User: The target is a DinB-like domain-containing protein from Weissella, possibly just one domain of it: MRKQHPFNFEKWYQFLVNAEGVQIPWVEGEHMTTHPVYDDQMVSLVRSFEWSDYYDQNYDRTLHQKGLDQLREEEVDMIARTSHDFRELRAVTSVIIHEERHLEGMWAAMLEKGILLRLLQRLESQTPTDFLGPNY

The starting design is a 66-residue minibinder: SISEAFRAFFRELDRLMDEAERRNDDDMIDRAEDAYERLIEIFGDGGDQAAVDDFADYLDDLINDQ

Predicted complex (target, then binder):
Amino acid sequence: MRKQHPFNFEKWYQFLVNAEGVQIPWVEGEHMTTHPVYDDQMVSLVRSFEWSDYYDQNYDRTLHQKGLDQLREEEVDMIARTSHDFRELRAVTSVIIHEERHLEGMWAAMLEKGILLRLLQRLESQTPTDFLGPNY
Amino acid sequence: SISEAFRAFFRELDRLMDEAERRNDDDMIDRAEDAYERLIEIFGDGGDQAAVDDFADYLDDLINDQ
């Protein structure tokens, strides 16, 4: 039986505030590619979110149902600033967390522009009071 | 480094979970989930070399299914 896994939003806010406007370093990798180098705090945030009940494992389906199949950065920021839809916020946050492994630089953009901070703050604010009830 | 060790642990657990899901092995999935939870807590708290060594032993036991 799967245990409930809350996400500690407040733990990450100061890190995210400090990351806004700070350029993420990129270093040379194999075959003359470059790769972003993320702080341990960012990696820890991502792993904690992926493990939490906030992660929407079916975010592709959720986004499709909401007509958000092809999100651009500006649309993510608009959602972060204005959405009142908890399921939408979960799915958008989940795709951002997941997609770095397929298109490097997603986290860098979201950190540098303060979009991830706004997204998590909005997600927390729209969380239903009974979302993570006891499950043991 | 300590940071590199923890990140390597996450990659190893990702591979283990992928294998567990491919086999549809519920016990292996449960063990991998417990390992993820433990690793997330240690890494989030800024674990030291002792924490790295302890987790390496734990992961070895889990992989070898002793």

Where do they meet?

Reply: The site spans the target's N-terminal loop, including R2 and K3, and a helical surface bearing D40, S44, R47, S48 and W51. The binder faces it with its first two helices. Every structure and binding verdict here comes from computed models, with nothing measured.

User: Would the swap E37A strengthen the binder's grip on the target?

Reply: No, the predicted grip is much weaker. E37, on the binder's second helix, starts in a salt bridge with target K3. Alanine has neither the charge nor the reach for that, and the mutant has no reliable docked position. Losing the charge pair is a plausible cause. The starting design remains the current lead.

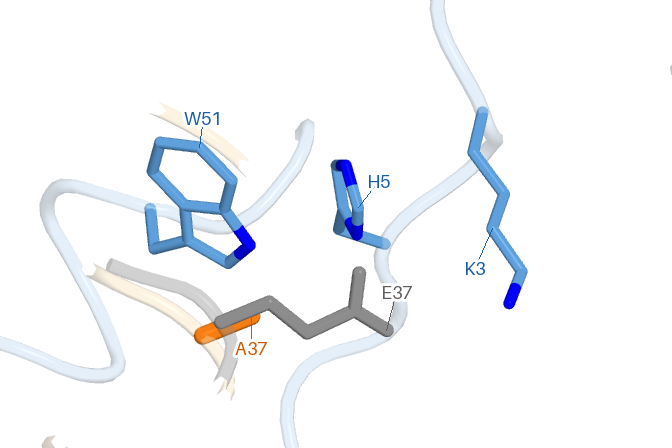
E37A is overlaid on the earlier pose near target K3, H5 and W51, with the old side chain gray, the new one orange and target residues blue. Only one of the repeated predictions is pictured each time, with dashes for its possible hydrogen bonds; only those that persist from model to model count as bonds in the text.

User: True or false: relative to the current lead, F10I would favor binding.

Reply: False; it is predicted to disfavor binding strongly. F10, on the binder's first helix, rests against target R47. With isoleucine, the model cannot settle on a placement for the binder. A flat ring probably suits the arginine better than a shorter, branched side chain, so F10 stays.

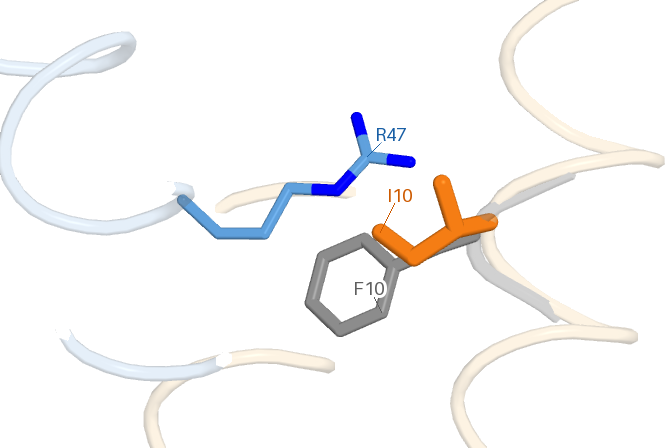
F10I is overlaid on the earlier pose beside target R47.

User: What is the net effect of D14Y+E37D?

Reply: A large predicted loss, and neither swap is kept. Binder D14, on the first helix, pairs with target R47, and binder E37 with target K3. Tyrosine removes the first charge, while aspartate keeps the second on a shorter arm. No trustworthy complex emerges, and the blame cannot be divided between the swaps.

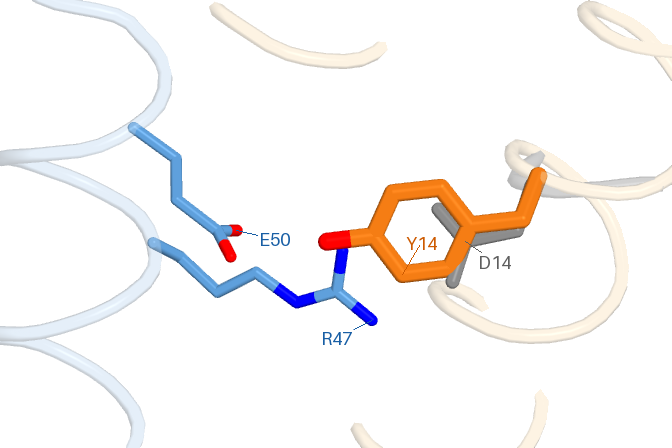
D14Y is overlaid on the earlier pose near target R47 and E50.

User: Would E33Y+Y36H tighten the grip?

Reply: Yes, modelled binding strengthens, and this mutant becomes the current lead. Both positions are on the binder's second helix. E33 gives up a salt bridge with target R2, and its replacement lies against target H5 and W51. H36 keeps the old tyrosine's contact with target W51, and also leans on target R47 and hydrogen-bonds to its backbone.

Binder L13 now reaches target W51, while binder I40 shifts from that residue toward target W12 and S44. The new rings may fit this aromatic patch better, though the credit belongs to the pair.

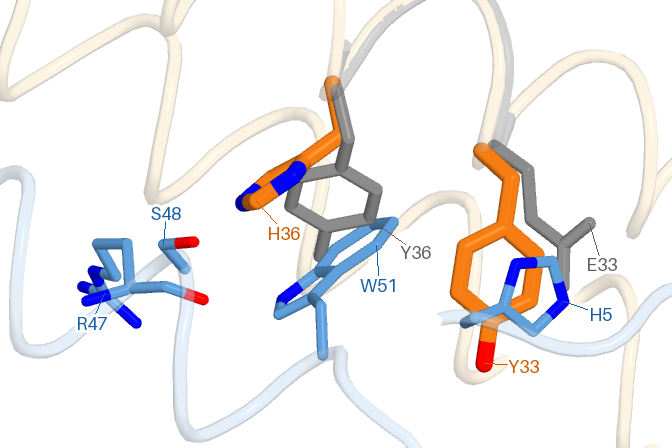
E33Y+Y36H is shown near target H5, R47, S48 and W51, with the old binder overlaid on the new pose.

User: True or false: E21D would improve on the current lead.

Reply: False; computed binding is weaker, so E21 stays. Neither acid at this first-helix position makes a lasting contact with the target, which leaves the loss unexplained by the interface. Aspartate is generally less comfortable in a helix, but that is only a possible reason.

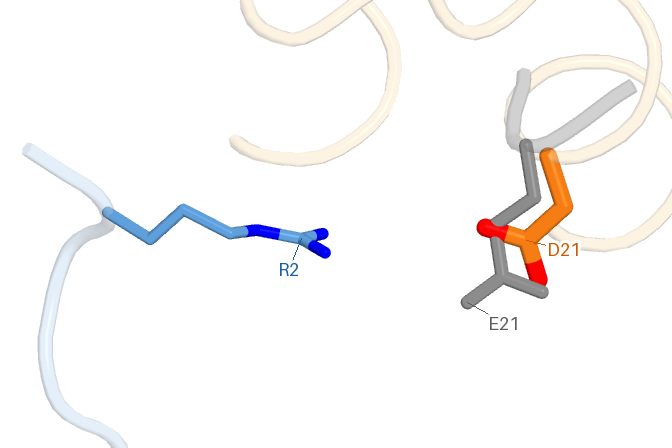
E21D is shown with target R2.

User: How does binding change with F43A?

Reply: It falls sharply in the prediction, and the swap is dropped. Binder F43, on the second helix, sits against target D40, whereas alanine only grazes target S44. The position seems to need a side chain long enough to reach across.

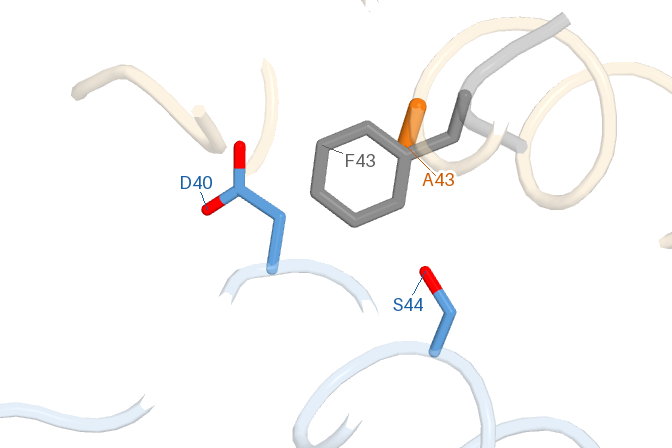
F43A is shown near target D40 and S44.

User: Would E41D+F43R give a firmer hold?

Reply: Yes, a much firmer one is predicted, making this the current lead. On the binder's second helix, E41 has no stable partner, but D41 forms a salt bridge with target K11. Binder R43 trades phenylalanine's contact with target D40 for packing against target Q41 and a hydrogen bond to target S44. Arginine offers reach and a polar tip, which plausibly suits this polar surface, although neither swap is tested alone.

The contacts shift elsewhere too. Binder D26 meets target R2, binder F10 moves from target R47 to S44, and binder S3 and R7 lose hydrogen bonds.

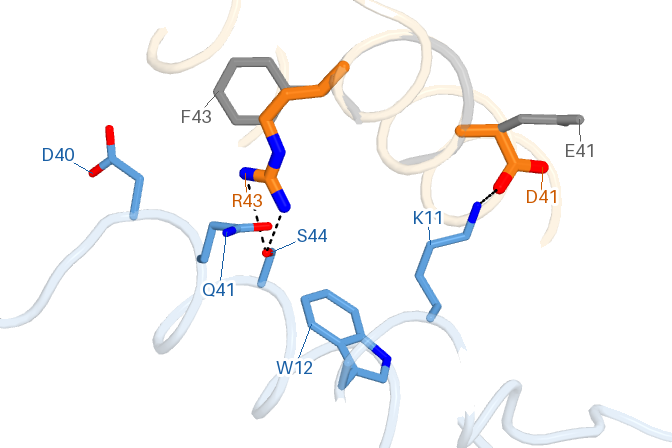
E41D+F43R is shown near target K11, W12, D40, Q41 and S44, with the old binder overlaid on the new pose.

User: True or false: A32L would favor binding over the current lead.

Reply: True, according to the model, and A32L is carried forward. Either residue at this second-helix position only brushes target W51, so direct contact does not explain the gain. Around it, binder F10 returns to target R47, binder L13 packs against target W51, and binder Y33 reaches target P6. Binder R7 loses its salt bridge with target D40. The larger leucine may adjust how the helices sit.

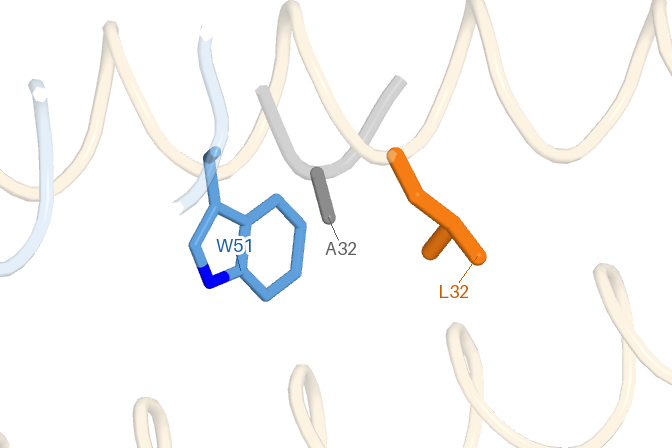
A32L is shown beside target W51.

User: What does M17R+G44A do overall?

Reply: It has no net predicted effect, and the current lead stands. Binder M17, on the first helix, lies against target W51, and arginine does likewise, presumably because it is also long and flexible. Binder position 44, on the second helix, has no consistent target contact either way. Binder I40 loses touch with target R47 without an evident overall cost.

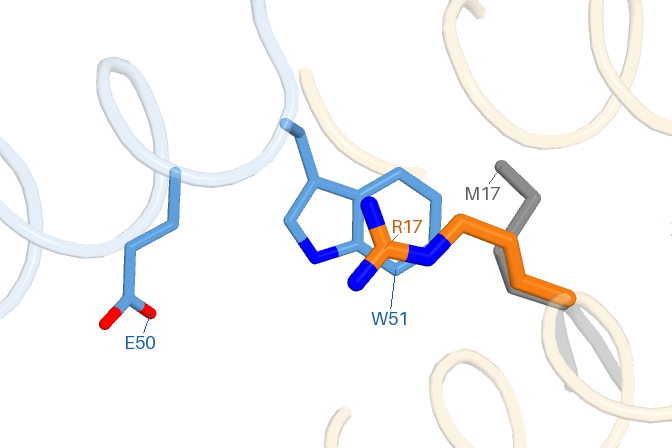
M17R is shown near target E50 and W51.

User: Would I40V strengthen the grip?

Reply: No, it greatly weakens the modelled grip and is not kept. Binder I40, on the second helix, nestles among target W12, R47 and S48. Valine is just one carbon smaller, yet the binder's placement becomes uncertain. That suggests a close fit that depends on isoleucine's extra length.

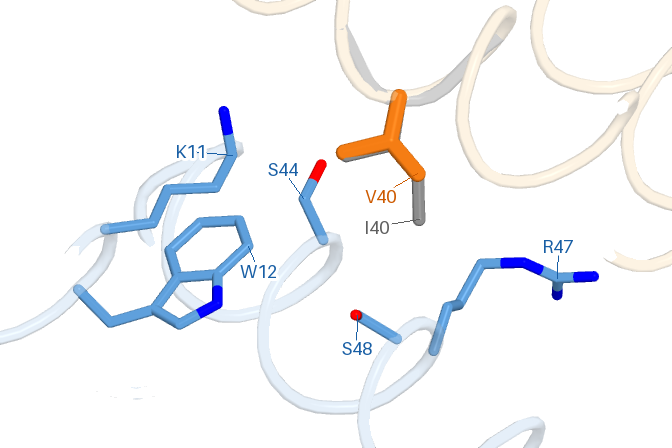
I40V is overlaid on the earlier pose among target K11, W12, S44, R47 and S48.

User: True or false: D14A would help binding.

Reply: False; a large drop is expected, so D14 stays. Alanine still touches target R47 but cannot form the salt bridge. Binder F10's packing and binder H36's hydrogen bond to that arginine also vanish, as does binder L13's contact with target W51. Binder R7 regains its bridge to target D40, which does not compensate. The aspartate may hold the arginine where other binder residues can use it.

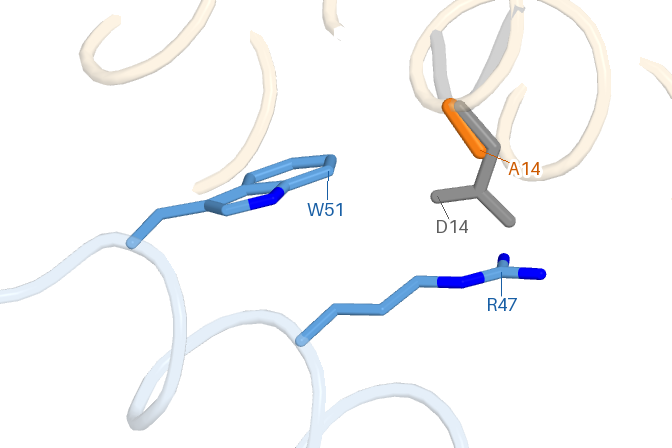
D14A is shown near target R47 and W51, with the old binder overlaid on the new pose.

User: What is the net result of I40V+G44A?

Reply: A heavy loss in computed binding, leaving the current lead in place. Here binder V40 keeps isoleucine's partners and adds target S44. Binder A44, unlike the glycine, touches target W12 and makes a backbone hydrogen bond to target S44. Farther along, however, binder D26 and D30 lose contacts with target R2, and D30 loses its hydrogen bond to the backbone of target K3. Local gains may come at the expense of the loop, and valine is the likelier culprit given its result alone.

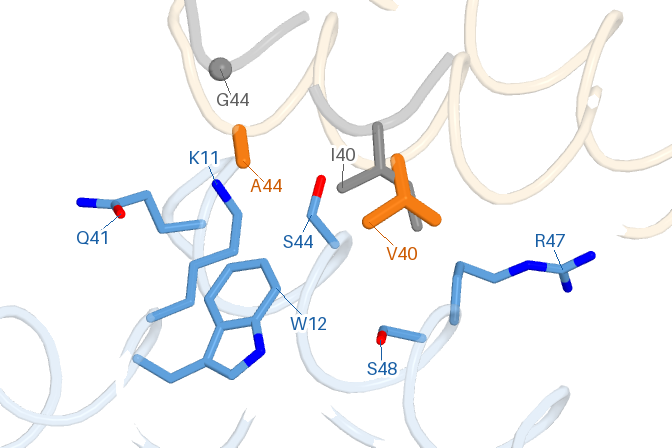
I40V+G44A is shown among target K11, W12, Q41, S44, R47 and S48.

User: Would E19R+N24G make the binder hold on better?

Reply: No, predicted binding stays roughly where it is, and neither swap is adopted. Binder position 19 is on the first helix and position 24 is in the following loop. Neither engages the target steadily, before or after. Binder D26 gains a hydrogen bond to the backbone of target M1, with no clear benefit.

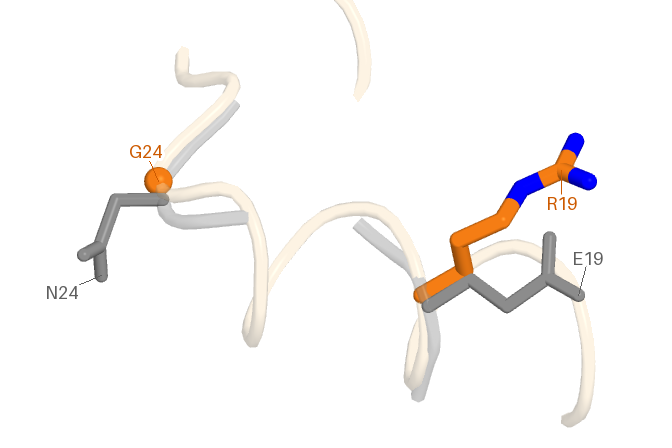
E19R+N24G is shown with no target residue close enough to draw.

User: True or false: I2R+I40V would favor binding relative to the current lead.

Reply: False; the model strongly disfavors it, and it is set aside. Binder position 2, early in the first helix, has no regular target partner as either residue. Binder V40 retains target W12 but loses target R47 and S48, again pointing to the shortened side chain.

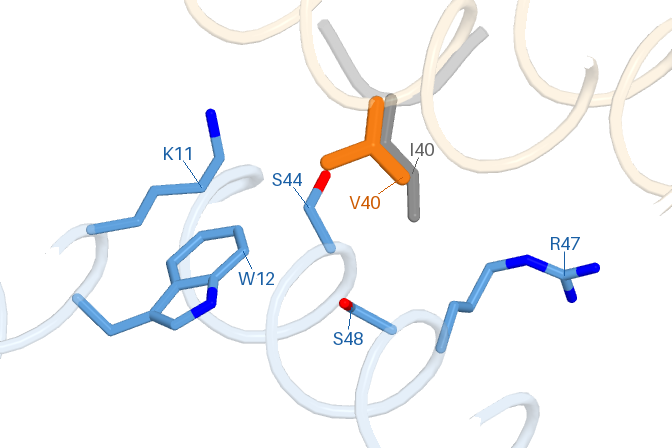
I40V is shown among target K11, W12, S44, R47 and S48.

User: Where does F10M+I40S leave binding?

Reply: Far lower in the prediction, so the current lead holds. Binder M10 rests on target R47 as phenylalanine does. Binder S40 hydrogen-bonds to target K11 but gives up the packing against target W12, R47 and S48. The binder's first helix gains contacts around target Y38 and D40, while binder Y33 loses target P6 and binder H36 loses its hydrogen bond to target R47. A small polar residue probably cannot replace isoleucine's bulk, though methionine may share the blame.

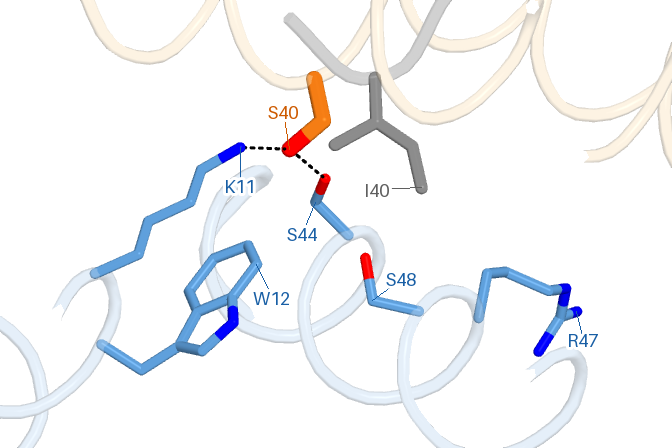
I40S is shown among target K11, W12, S44, R47 and S48.

User: Would D14F strengthen the hold?

Reply: No, the expected hold is much weaker, and the swap is rejected. The ring spreads over target V43, R47 and W51, but the salt bridge is gone. As with alanine, binder F10 and L13 lose their packing and binder H36 loses its hydrogen bond to target R47. New contacts, including a bridge from binder E37 to target K11, do not make up for it. Charge appears to matter more than bulk here.

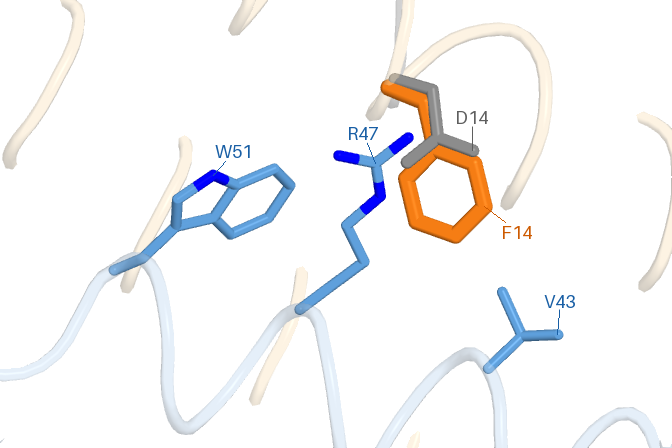
D14F is shown near target V43, R47 and W51, with the old binder overlaid on the new pose.

User: True or false: Y33E would favor binding.

Reply: False; predicted binding suffers badly, so Y33 stays. The binder's tyrosine packs against target H5, P6 and W51 and hydrogen-bonds to the P6 backbone. Restoring the original glutamate leaves no dependable docking. The current lead therefore seems to rely on that ring, even though the starting design docks without it.

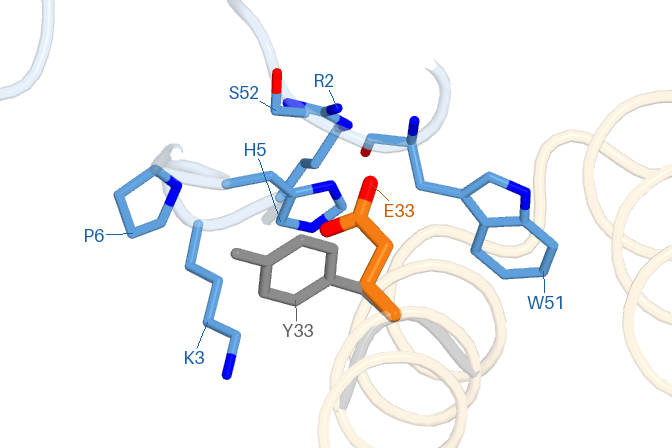
Y33E is overlaid on the earlier pose near target R2, K3, H5, P6, W51 and S52.

User: Which design is best overall?

Reply: The one carrying A32L+E33Y+Y36H+E41D+F43R, which has a confidently modelled interface and far better predicted binding than the start: SISEAFRAFFRELDRLMDEAERRNDDDMIDRLYDAHERLIDIRGDGGDQAAVDDFADYLDDLINDQ

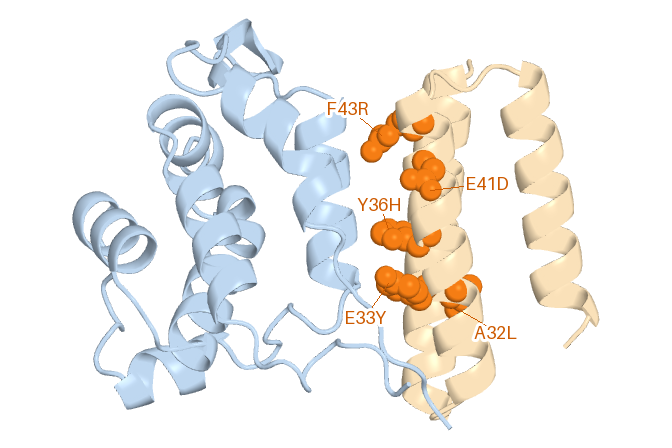
The final complex has the target in pale blue and the binder in pale orange, with orange spheres marking side chains that differ from the start.

User: What does this target want from a binder?

Reply: The predictions favor surrounding target R47 with an acid at binder position 14, phenylalanine at 10 and histidine at 36, and fitting isoleucine at 40 among target W12, R47 and S48. They favor tyrosine at binder 33 against target H5, P6 and W51. Binder L13 and M17 also cover that tryptophan, and leucine at 32 seems to help indirectly.

Polar contacts complete the modelled interface. Binder D26, D30 and D34 meet the target's N-terminal loop, and binder E37 now hydrogen-bonds to target S48. Binder D41 and R43, favored as a pair, reach target K11 and S44.

The predictions argue against removing the charge at binder 14, shrinking 40, putting alanine at 37 or 43, isoleucine at 10 or aspartate at 21, and returning 33 to glutamate. Extra contacts alone are a poor guide, since several mutants gain them while losing predicted binding.